Nanobody recognition of a Lactobacillus thioredoxin domain-containing protein

A tyrosine near the end of a helix, ringed by binder side chains, is the landmark of this site on a thioredoxin domain-containing protein from Lactobacillus. All structures here are models, so every effect on binding is a prediction rather than a measurement.

Target sequence, possibly one domain of the protein: MKVIKKEEKTTLDNAILYFNDAGCSLCYTENQAVERLDSEFGNIIPIYKVDANENFDLAKKYQVYSAPSVVLIKNGNKVDQFSKHLDFDQMKIVFNYYFGGLKNDR

Starting nanobody sequence: EVQLVESGGGLVQAGGSLRLSCAASGSLASYRFMGWYRQAPGKQRVVVASILIDDRTVYSNSVKGRFTISRDNAKNTVYLQMNSLKPEDTAVYYCWLRRRGSPVYWGQGTQVTVSS

The predicted pose of the binder on its target:
């Protein structure tokens, strides 16, 4: 899973941003679910881990007010956002809805 | 806030069929993600089937070919047709719905018991 540094300022066209807090003791399960998601979809859509405390401007841009949070960006726009109340299978169905047509190997 | 009411559960012999319904308050057309989970005694709740607003469907391997998820927007209802039922299908079945950017809404569950 790629990590966004504070200096990252490229336009994100099709991407998933996983906002996390380095001090978040409850992010353990969320991290595992997102790592599984990356193993299945990282070849199709880049998934970035974003430290919310080191990327305040990016969190403000996408209106992220708590960690953990997942933001889906398609064609340069935020199309969806969800928090820790989705399990892996629910995240997967949401991800396939927005990005399932972008497969590189048919 | 949305309310979900499951119905159609009950006791059925192995090999039998049941149709579960999940009636939603408000318009079902506003929900992009819909589906069914089940929870067997002493186990974690697991995915059964999902349907998207564009009618794409996903099934767990244990139910493929036996279960069919569908929806009726006019009745604001999601269905699960369960055929060729096995004792292993015994569980509480929960429907769920989600709009873009919202939390998941869960029903209270309906019991399905399959006797041998």
């Amino acid at each position: 899973m790629k990590v966004i540094k504070k200096e990252e300022k490229t336009t994100l066209d099709n991407a998933i941003l996983y906002f996390n807090d380095a001090g978040c003791s409850l992010c353990y399960t969320e991290n595992q679910a997102v790592e599984r998601l990356d193993s299945e979809f990282g070849n199709i859509i880049p998934i970035y881990k974003v430290d919310a405390n080191e990327n305040f401007d990016l969190a403000k841009k996408y209106q992220v007010y708590s960690a953990p949070s997942v933001v889906l960006i398609k064609n340069g726009n935020k199309v969806d956002q969800f928090s820790k109340h989705l399990d892996f299978d629910q995240m997967k169905i949401v991800f396939n809805y927005y990005f399932g047509g972008l497969k590189n190997d048919r | 806030e949305v309310q979900l009411v499951e119905s159609g559960g009950g006791l059925v012999q192995a090999g039998g069929s049941l149709r579960l319904s999940c009636a939603a308050s408000g318009s079902l057309a506003s929900y992009r993600f819909m589906g069914w989970y089940r929870q067997a005694p002493g186990k974690q709740r697991v995915v059964v089937a999902s349907i998207l607003i564009d009618d794409r469907t996903v099934y767990s391997n244990s139910v493929k070919g036996r279960f069919t998820i569908s929806r009726d927007n006019a009745k604001n209802t999601v269905y699960l047709q369960m055929n060729s039922l096995k004792p292993e299908d015994t569980a509480v079945y929960y429907c769920w719905l989600r709009r873009r950017g919202s939390p998941v809404y869960w029903g209270q569950g309906t019991q399905v018991t399959v006797s041998s």

Numbering is sequential along each chain and follows no antibody scheme. The tyrosine is target Y97, contacted by binder R32 and F33 from CDR1 and by L52, I53 and R56 from CDR2. Framework residues lie against the earlier part of the same helix, while CDR3 reaches a neighboring strand around target D80. Every edit is to the binder, and each mutant is compared with the baseline, the best design so far.

1. V104Q changes a CDR3 valine that packs against L86 in a target loop. Predicted affinity falls, and the edit is dropped. The mutant has no reliably modelled binding position, so its contacts are unknown. A longer, polar side chain is probably a poor partner for leucine, which offers nothing for an amide to hydrogen-bond with.

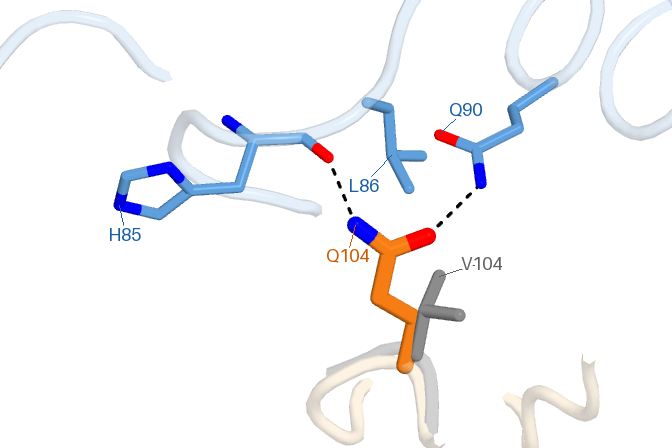
V104Q near target H85, L86 and Q90, with the old side chain gray, the new one orange and target residues blue. These views use one predicted model apiece and draw its polar contacts as dashes; only those that persist from model to model count as bonds in the text.

2. V58I adds a carbon to a CDR2 valine resting on target I93. Predicted affinity is essentially unchanged, and the baseline stands. The isoleucine only grazes I93, so its extra nonpolar surface apparently finds little to cover.

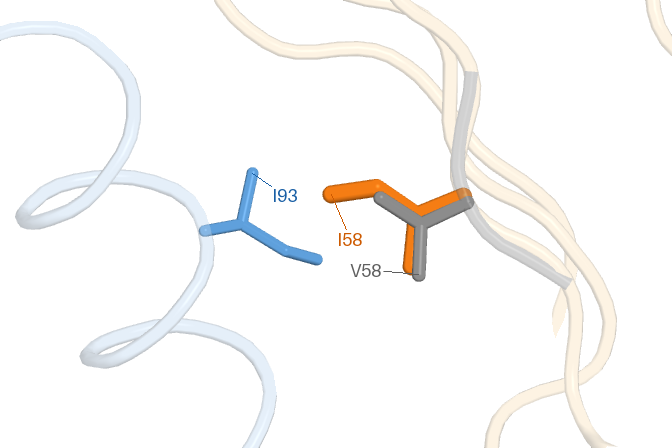
V58I beside target I93.

3. A29S adds a hydroxyl to a CDR1 residue with no persistent target contact. The mutant ranks about level with the baseline and is not kept. Serine also stays clear of the target, which likely explains the indifference.

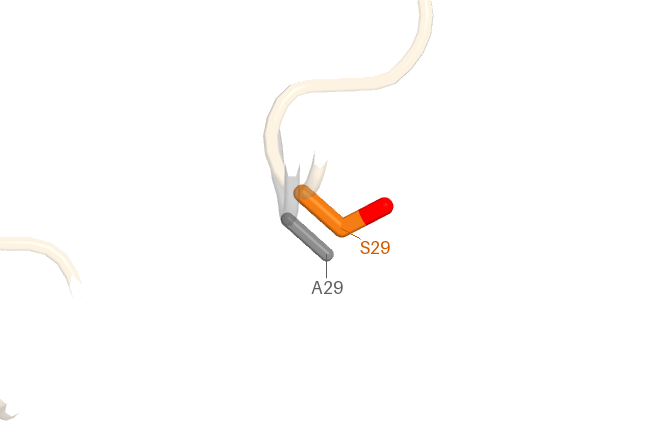
A29S, with no target residue near enough to be drawn.

4. L52F puts an aromatic ring in place of a CDR2 leucine that packs on target Y97. The modelled interface improves, and this mutant becomes the baseline. F52 touches both I93 and Y97, and its broad face plausibly covers this stretch of helix more fully. Other contacts shift too. Binder F33 and S50 cease packing on I93, and Y37 on target D87. Binder R56 gains packing on Y97, while target Q90 gains a hydrogen bond from Y37 and contact with V104.

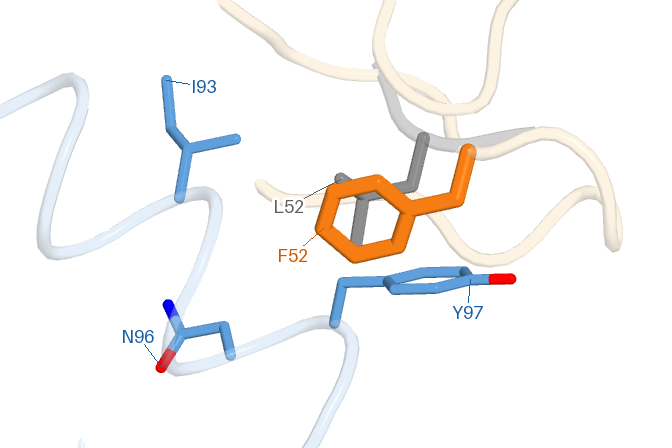
L52F among target I93, N96 and Y97.

5. F52I and D54S alter CDR2, where the phenylalanine lies on target I93 and Y97 and the aspartate just brushes Y97. The mutant is predicted to bind much more weakly and is set aside. No dependable arrangement of the complex emerges. Losing the ring is a plausible cause, but the effect of D54S cannot be separated from it.

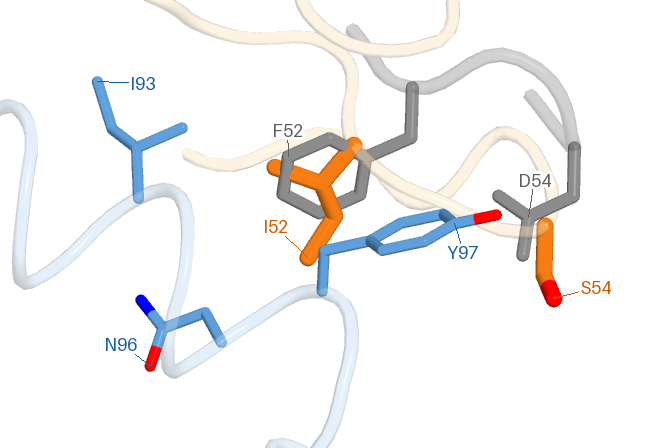
F52I and D54S, overlaid on the baseline pose, with target I93, N96 and Y97.

6. R32L and R98Y replace two arginines. R32 in CDR1 packs on target Y97 and hydrogen-bonds to target Y98; R98 in CDR3 forms a salt bridge with target D80 and a hydrogen bond to the Q81 backbone. Predicted affinity falls sharply, and neither edit is kept. L32 packs on both target tyrosines, while binder R56 loses its packing on Y97. The new binder tyrosine hydrogen-bonds to D80 and touches V94, but a neutral hydroxyl probably cannot make up for the charge pair and backbone bond. Either edit may contribute.

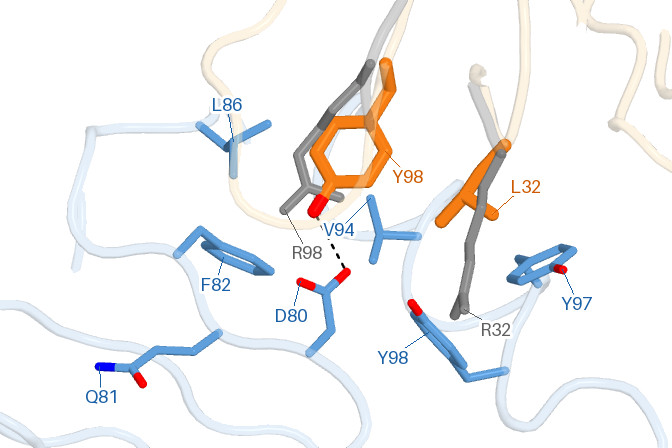
R98Y and R32L with target D80, Q81, F82, L86, V94, Y97 and Y98.

7. R56K and R98Q act on opposite sides of the site. R56 in CDR2 lies against target Y97 and bonds to its backbone, while R98 holds D80 and the Q81 backbone. The pair is computed to be strongly unfavorable and is discarded. The binder's placement becomes uncertain. Lysine keeps the charge but lacks arginine's flat, hydrogen-bonding guanidinium group, and glutamine is shorter and neutral, so both anchors may be weakened.

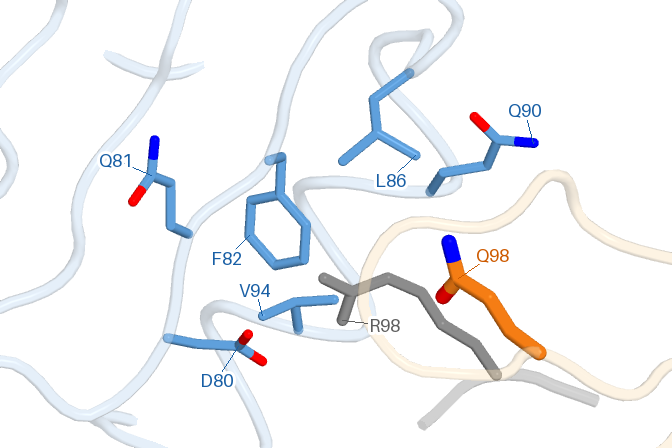
R98Q with target D80, Q81, F82, L86, Q90 and V94.

8. F33M exchanges a CDR1 ring, seated against target V94, Y97 and Y98, for a flexible side chain. The mutant ranks far worse, so F33 stays. No convincing complex is modelled. Since methionine is also nonpolar, this single edit suggests that the patch needs the size or rigid shape of a ring.

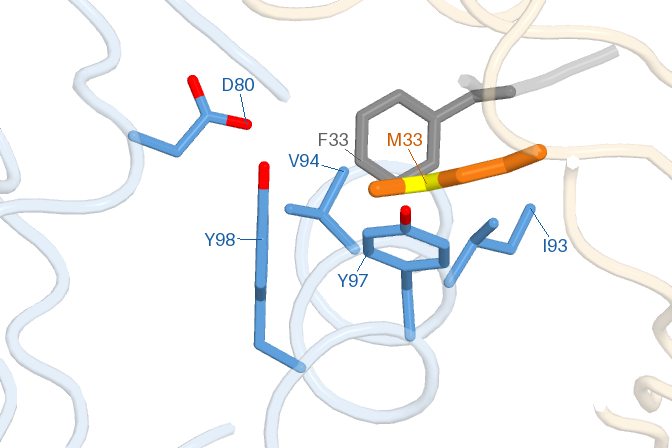
F33M with target D80, I93, V94, Y97 and Y98.

9. S50V enlarges a CDR2 serine that scarcely reaches target I93, and R98Y replaces the arginine bonded to target D80 and Q81. The modelled interface deteriorates, and the baseline is retained. V50 and F33 now pack on I93, and the new tyrosine again bonds to D80 and touches V94. However, F33 loses target Y98, and target Q90 loses its hydrogen bond with Y37 and its contact with V104. The missing salt bridge, shared with mutant 6, is a likely cost. The milder decline here cannot be credited to V50, because position 32 also differs.

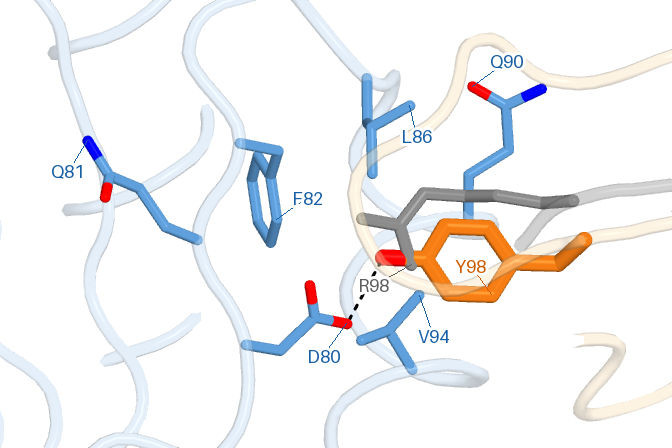
R98Y with target D80, Q81, F82, L86, Q90 and V94.

10. R98W and G101L add bulk to CDR3, where the arginine pairs with target D80 and bonds to Q81, and the glycine backbone bonds to D80. Predicted affinity falls steeply, and both edits are dropped. The models give no trustworthy contacts. Tryptophan cannot supply a salt bridge, which may be explanation enough, leaving the effect of L101 unknown.

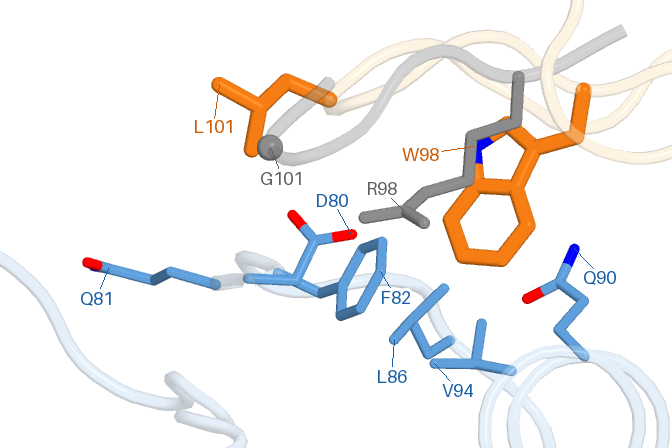
R98W and G101L with target D80, Q81, F82, L86, Q90 and V94.

11. F33L puts a branched aliphatic residue where the ring meets target V94, Y97 and Y98. Binding is predicted to be far weaker, and the baseline holds. As with methionine, the nanobody has no well-defined position on the target. Hydrophobicity alone seems insufficient beside the paired tyrosines.

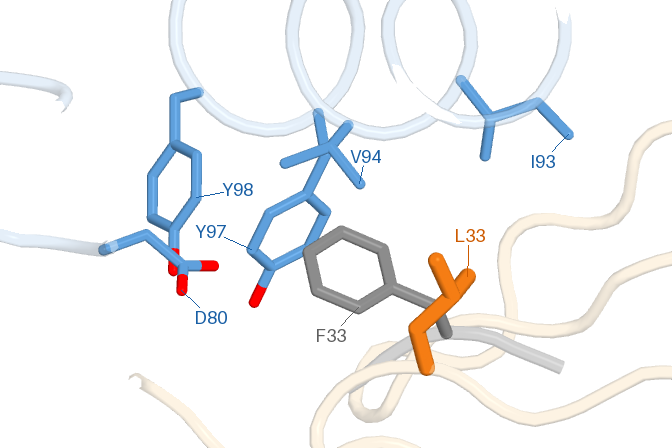
F33L with target D80, I93, V94, Y97 and Y98.

12. R56S shortens the CDR2 arginine that packs on and bonds to target Y97, while R100K changes a CDR3 arginine bonded to the backbone of target V79. The mutant ranks much worse and is not carried forward. S56 makes no lasting contact, binder I53 loses Y97, and K100 packs on D80 without the bond to V79. Lost backbone bonds and poorer coverage of Y97 could both be responsible.

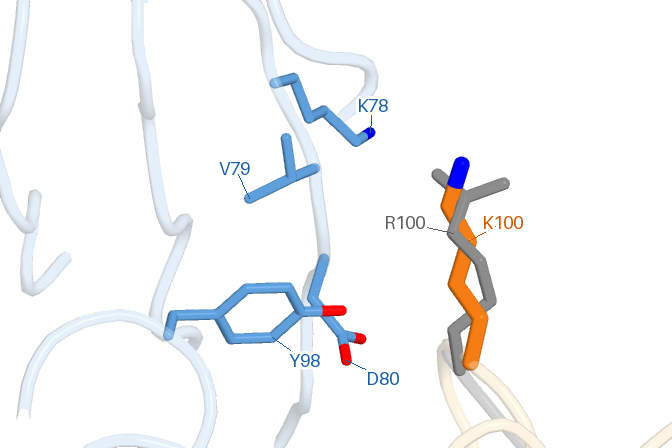
R100K with target K78, V79, D80 and Y98.

13. S50K and I53L change CDR2 residues that, respectively, graze target I93 and pack on Y97. The combination is computed to be highly unfavorable and is left behind. The nanobody adopts a different pose, in which neither new residue steadily touches the target. A long, charged lysine may fit badly beside nonpolar I93, although I53L could also play a part.

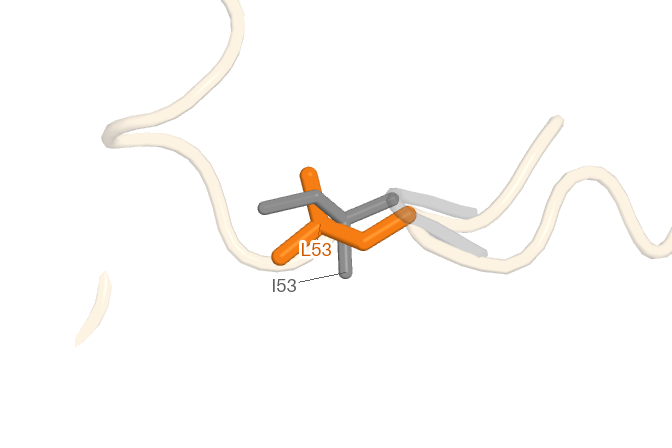
I53L, with the baseline binder overlaid on the mutant's pose and no target residue close enough to draw.

14. R32S shortens the arginine contacting target Y97 and Y98, and F52L restores leucine in place of the ring on I93 and Y97. The mutant is predicted to bind more weakly, so the baseline remains. S32 hardly reaches Y97, though L52 touches both of the ring's partners. Binder S50 and V58 pack on I93, but W96 loses it, F33 loses target Y98, and Y37 trades its Q90 bond for packing on D87. The decline fits the preference for phenylalanine in mutant 4, with a possible added cost from serine.

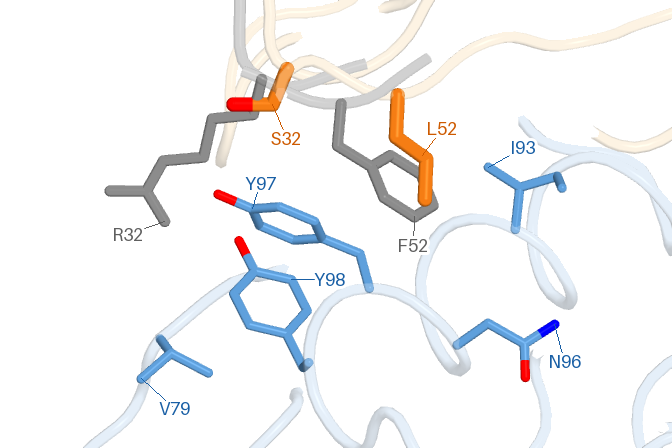
F52L and R32S with target V79, I93, N96, Y97 and Y98.

15. R98H and R100N replace the CDR3 arginines that engage the target strand, the first at D80 and Q81 and the second at V79. Predicted affinity falls a long way, and neither edit is adopted. The binding geometry is unresolved. Both replacements are shorter and largely uncharged, so they may fail to reach and hold the strand.

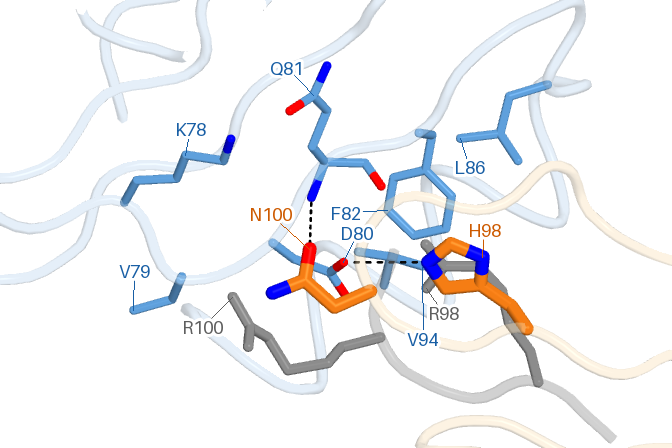
R98H and R100N with target K78, V79, D80, Q81, F82, L86 and V94.

16. F33L and R98T remove the ring on target V94, Y97 and Y98 together with the arginine bonded to D80 and Q81. The modelled interface deteriorates severely, and the baseline is kept. No credible pose is found. F33L does the same alone, so this mutant says little about threonine.

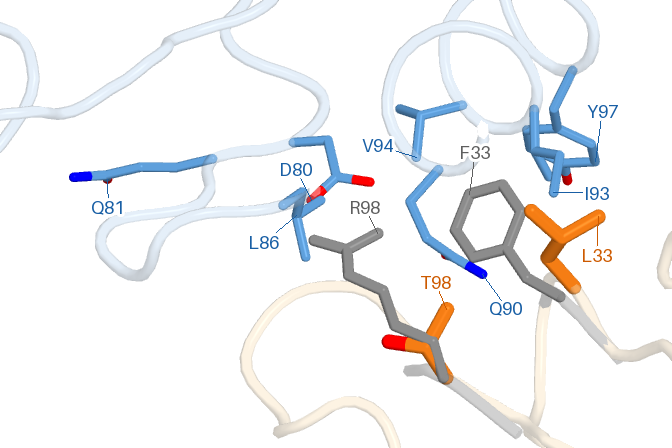
R98T and F33L, overlaid on the baseline pose, with target D80, Q81, L86, Q90, I93, V94 and Y97.

17. R32I places a nonpolar residue where arginine packs on target Y97 and hydrogen-bonds to Y98. Predicted affinity holds about steady, and the edit is not taken up. I32 keeps the packing and gives up the bond, suggesting that neither the bond nor the charge is essential. In hindsight, this makes R98Y the likelier liability in mutant 6.

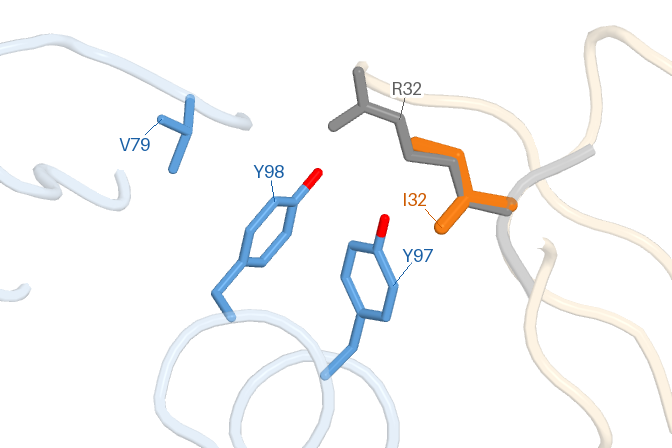
R32I with target V79, Y97 and Y98.

18. R32V replaces the same arginine on target Y97 and Y98, while G101M adds a side chain to the CDR3 glycine whose backbone bonds to D80. The mutant is predicted to bind more tightly and becomes the baseline. V32 packs on Y97, although binder I53 no longer does. M101 preserves the backbone bond and lies against target K78, D80 and Q81, where its flexible chain may cover the nonpolar portions of these polar residues. The neutral result for R32I hints that methionine supplies the gain, but neither edit is tested alone.

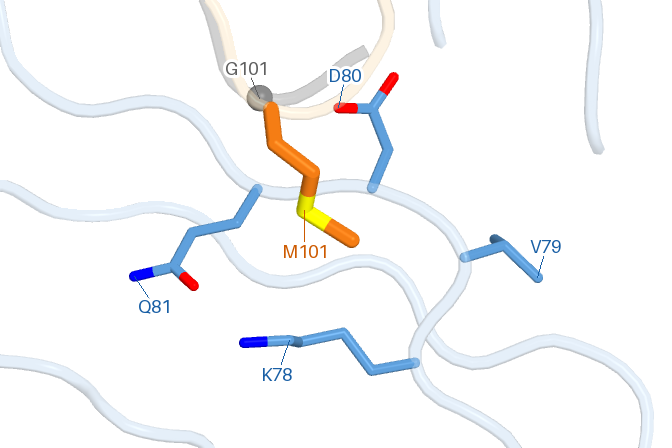
G101M with target K78, V79, D80 and Q81.

The best design overall carries R32V, L52F and G101M. It ranks far better than the starting nanobody, and its interface is modelled with confidence.

Final sequence: EVQLVESGGGLVQAGGSLRLSCAASGSLASYVFMGWYRQAPGKQRVVVASIFIDDRTVYSNSVKGRFTISRDNAKNTVYLQMNSLKPEDTAVYYCWLRRRMSPVYWGQGTQVTVSS

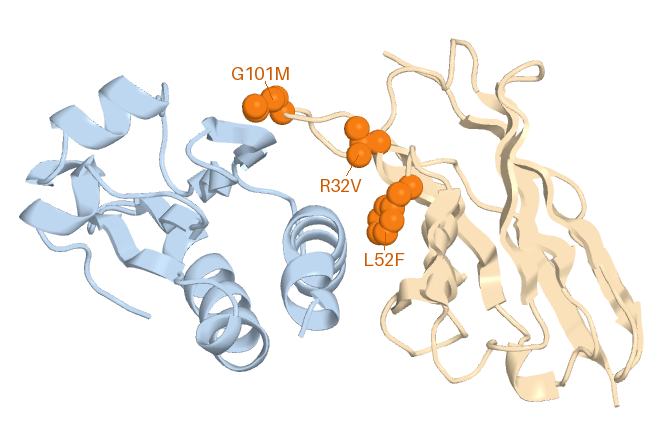
The final complex, with the target pale blue, the binder pale orange and side chains that differ from the start as orange spheres.

The predictions favor a binder that covers the target helix with aromatic rings and holds the adjacent strand with polar bonds. On the helix, the clearest preferences are phenylalanine at binder position 33, against V94, Y97 and Y98, and at 52, against I93 and Y97. Position 32 can be a branched nonpolar residue touching Y97. Binder Y37, V47, W96 and V104 complete the contact around target D87, D89, Q90 and I93, though only V104 among them is varied.

At the strand, the models favor R98 paired with target D80, and accommodate methionine at 101 with its backbone bond intact. Every mutant lacking R98, R56 or R100 ranks worse, although each carries a second edit, so keeping these arginines is prudent rather than proven. The predictions argue against aliphatic replacements for either phenylalanine, glutamine at 104 and, less certainly, lysine at 50. The conservative edits at 29 and 58 offer no computed gain.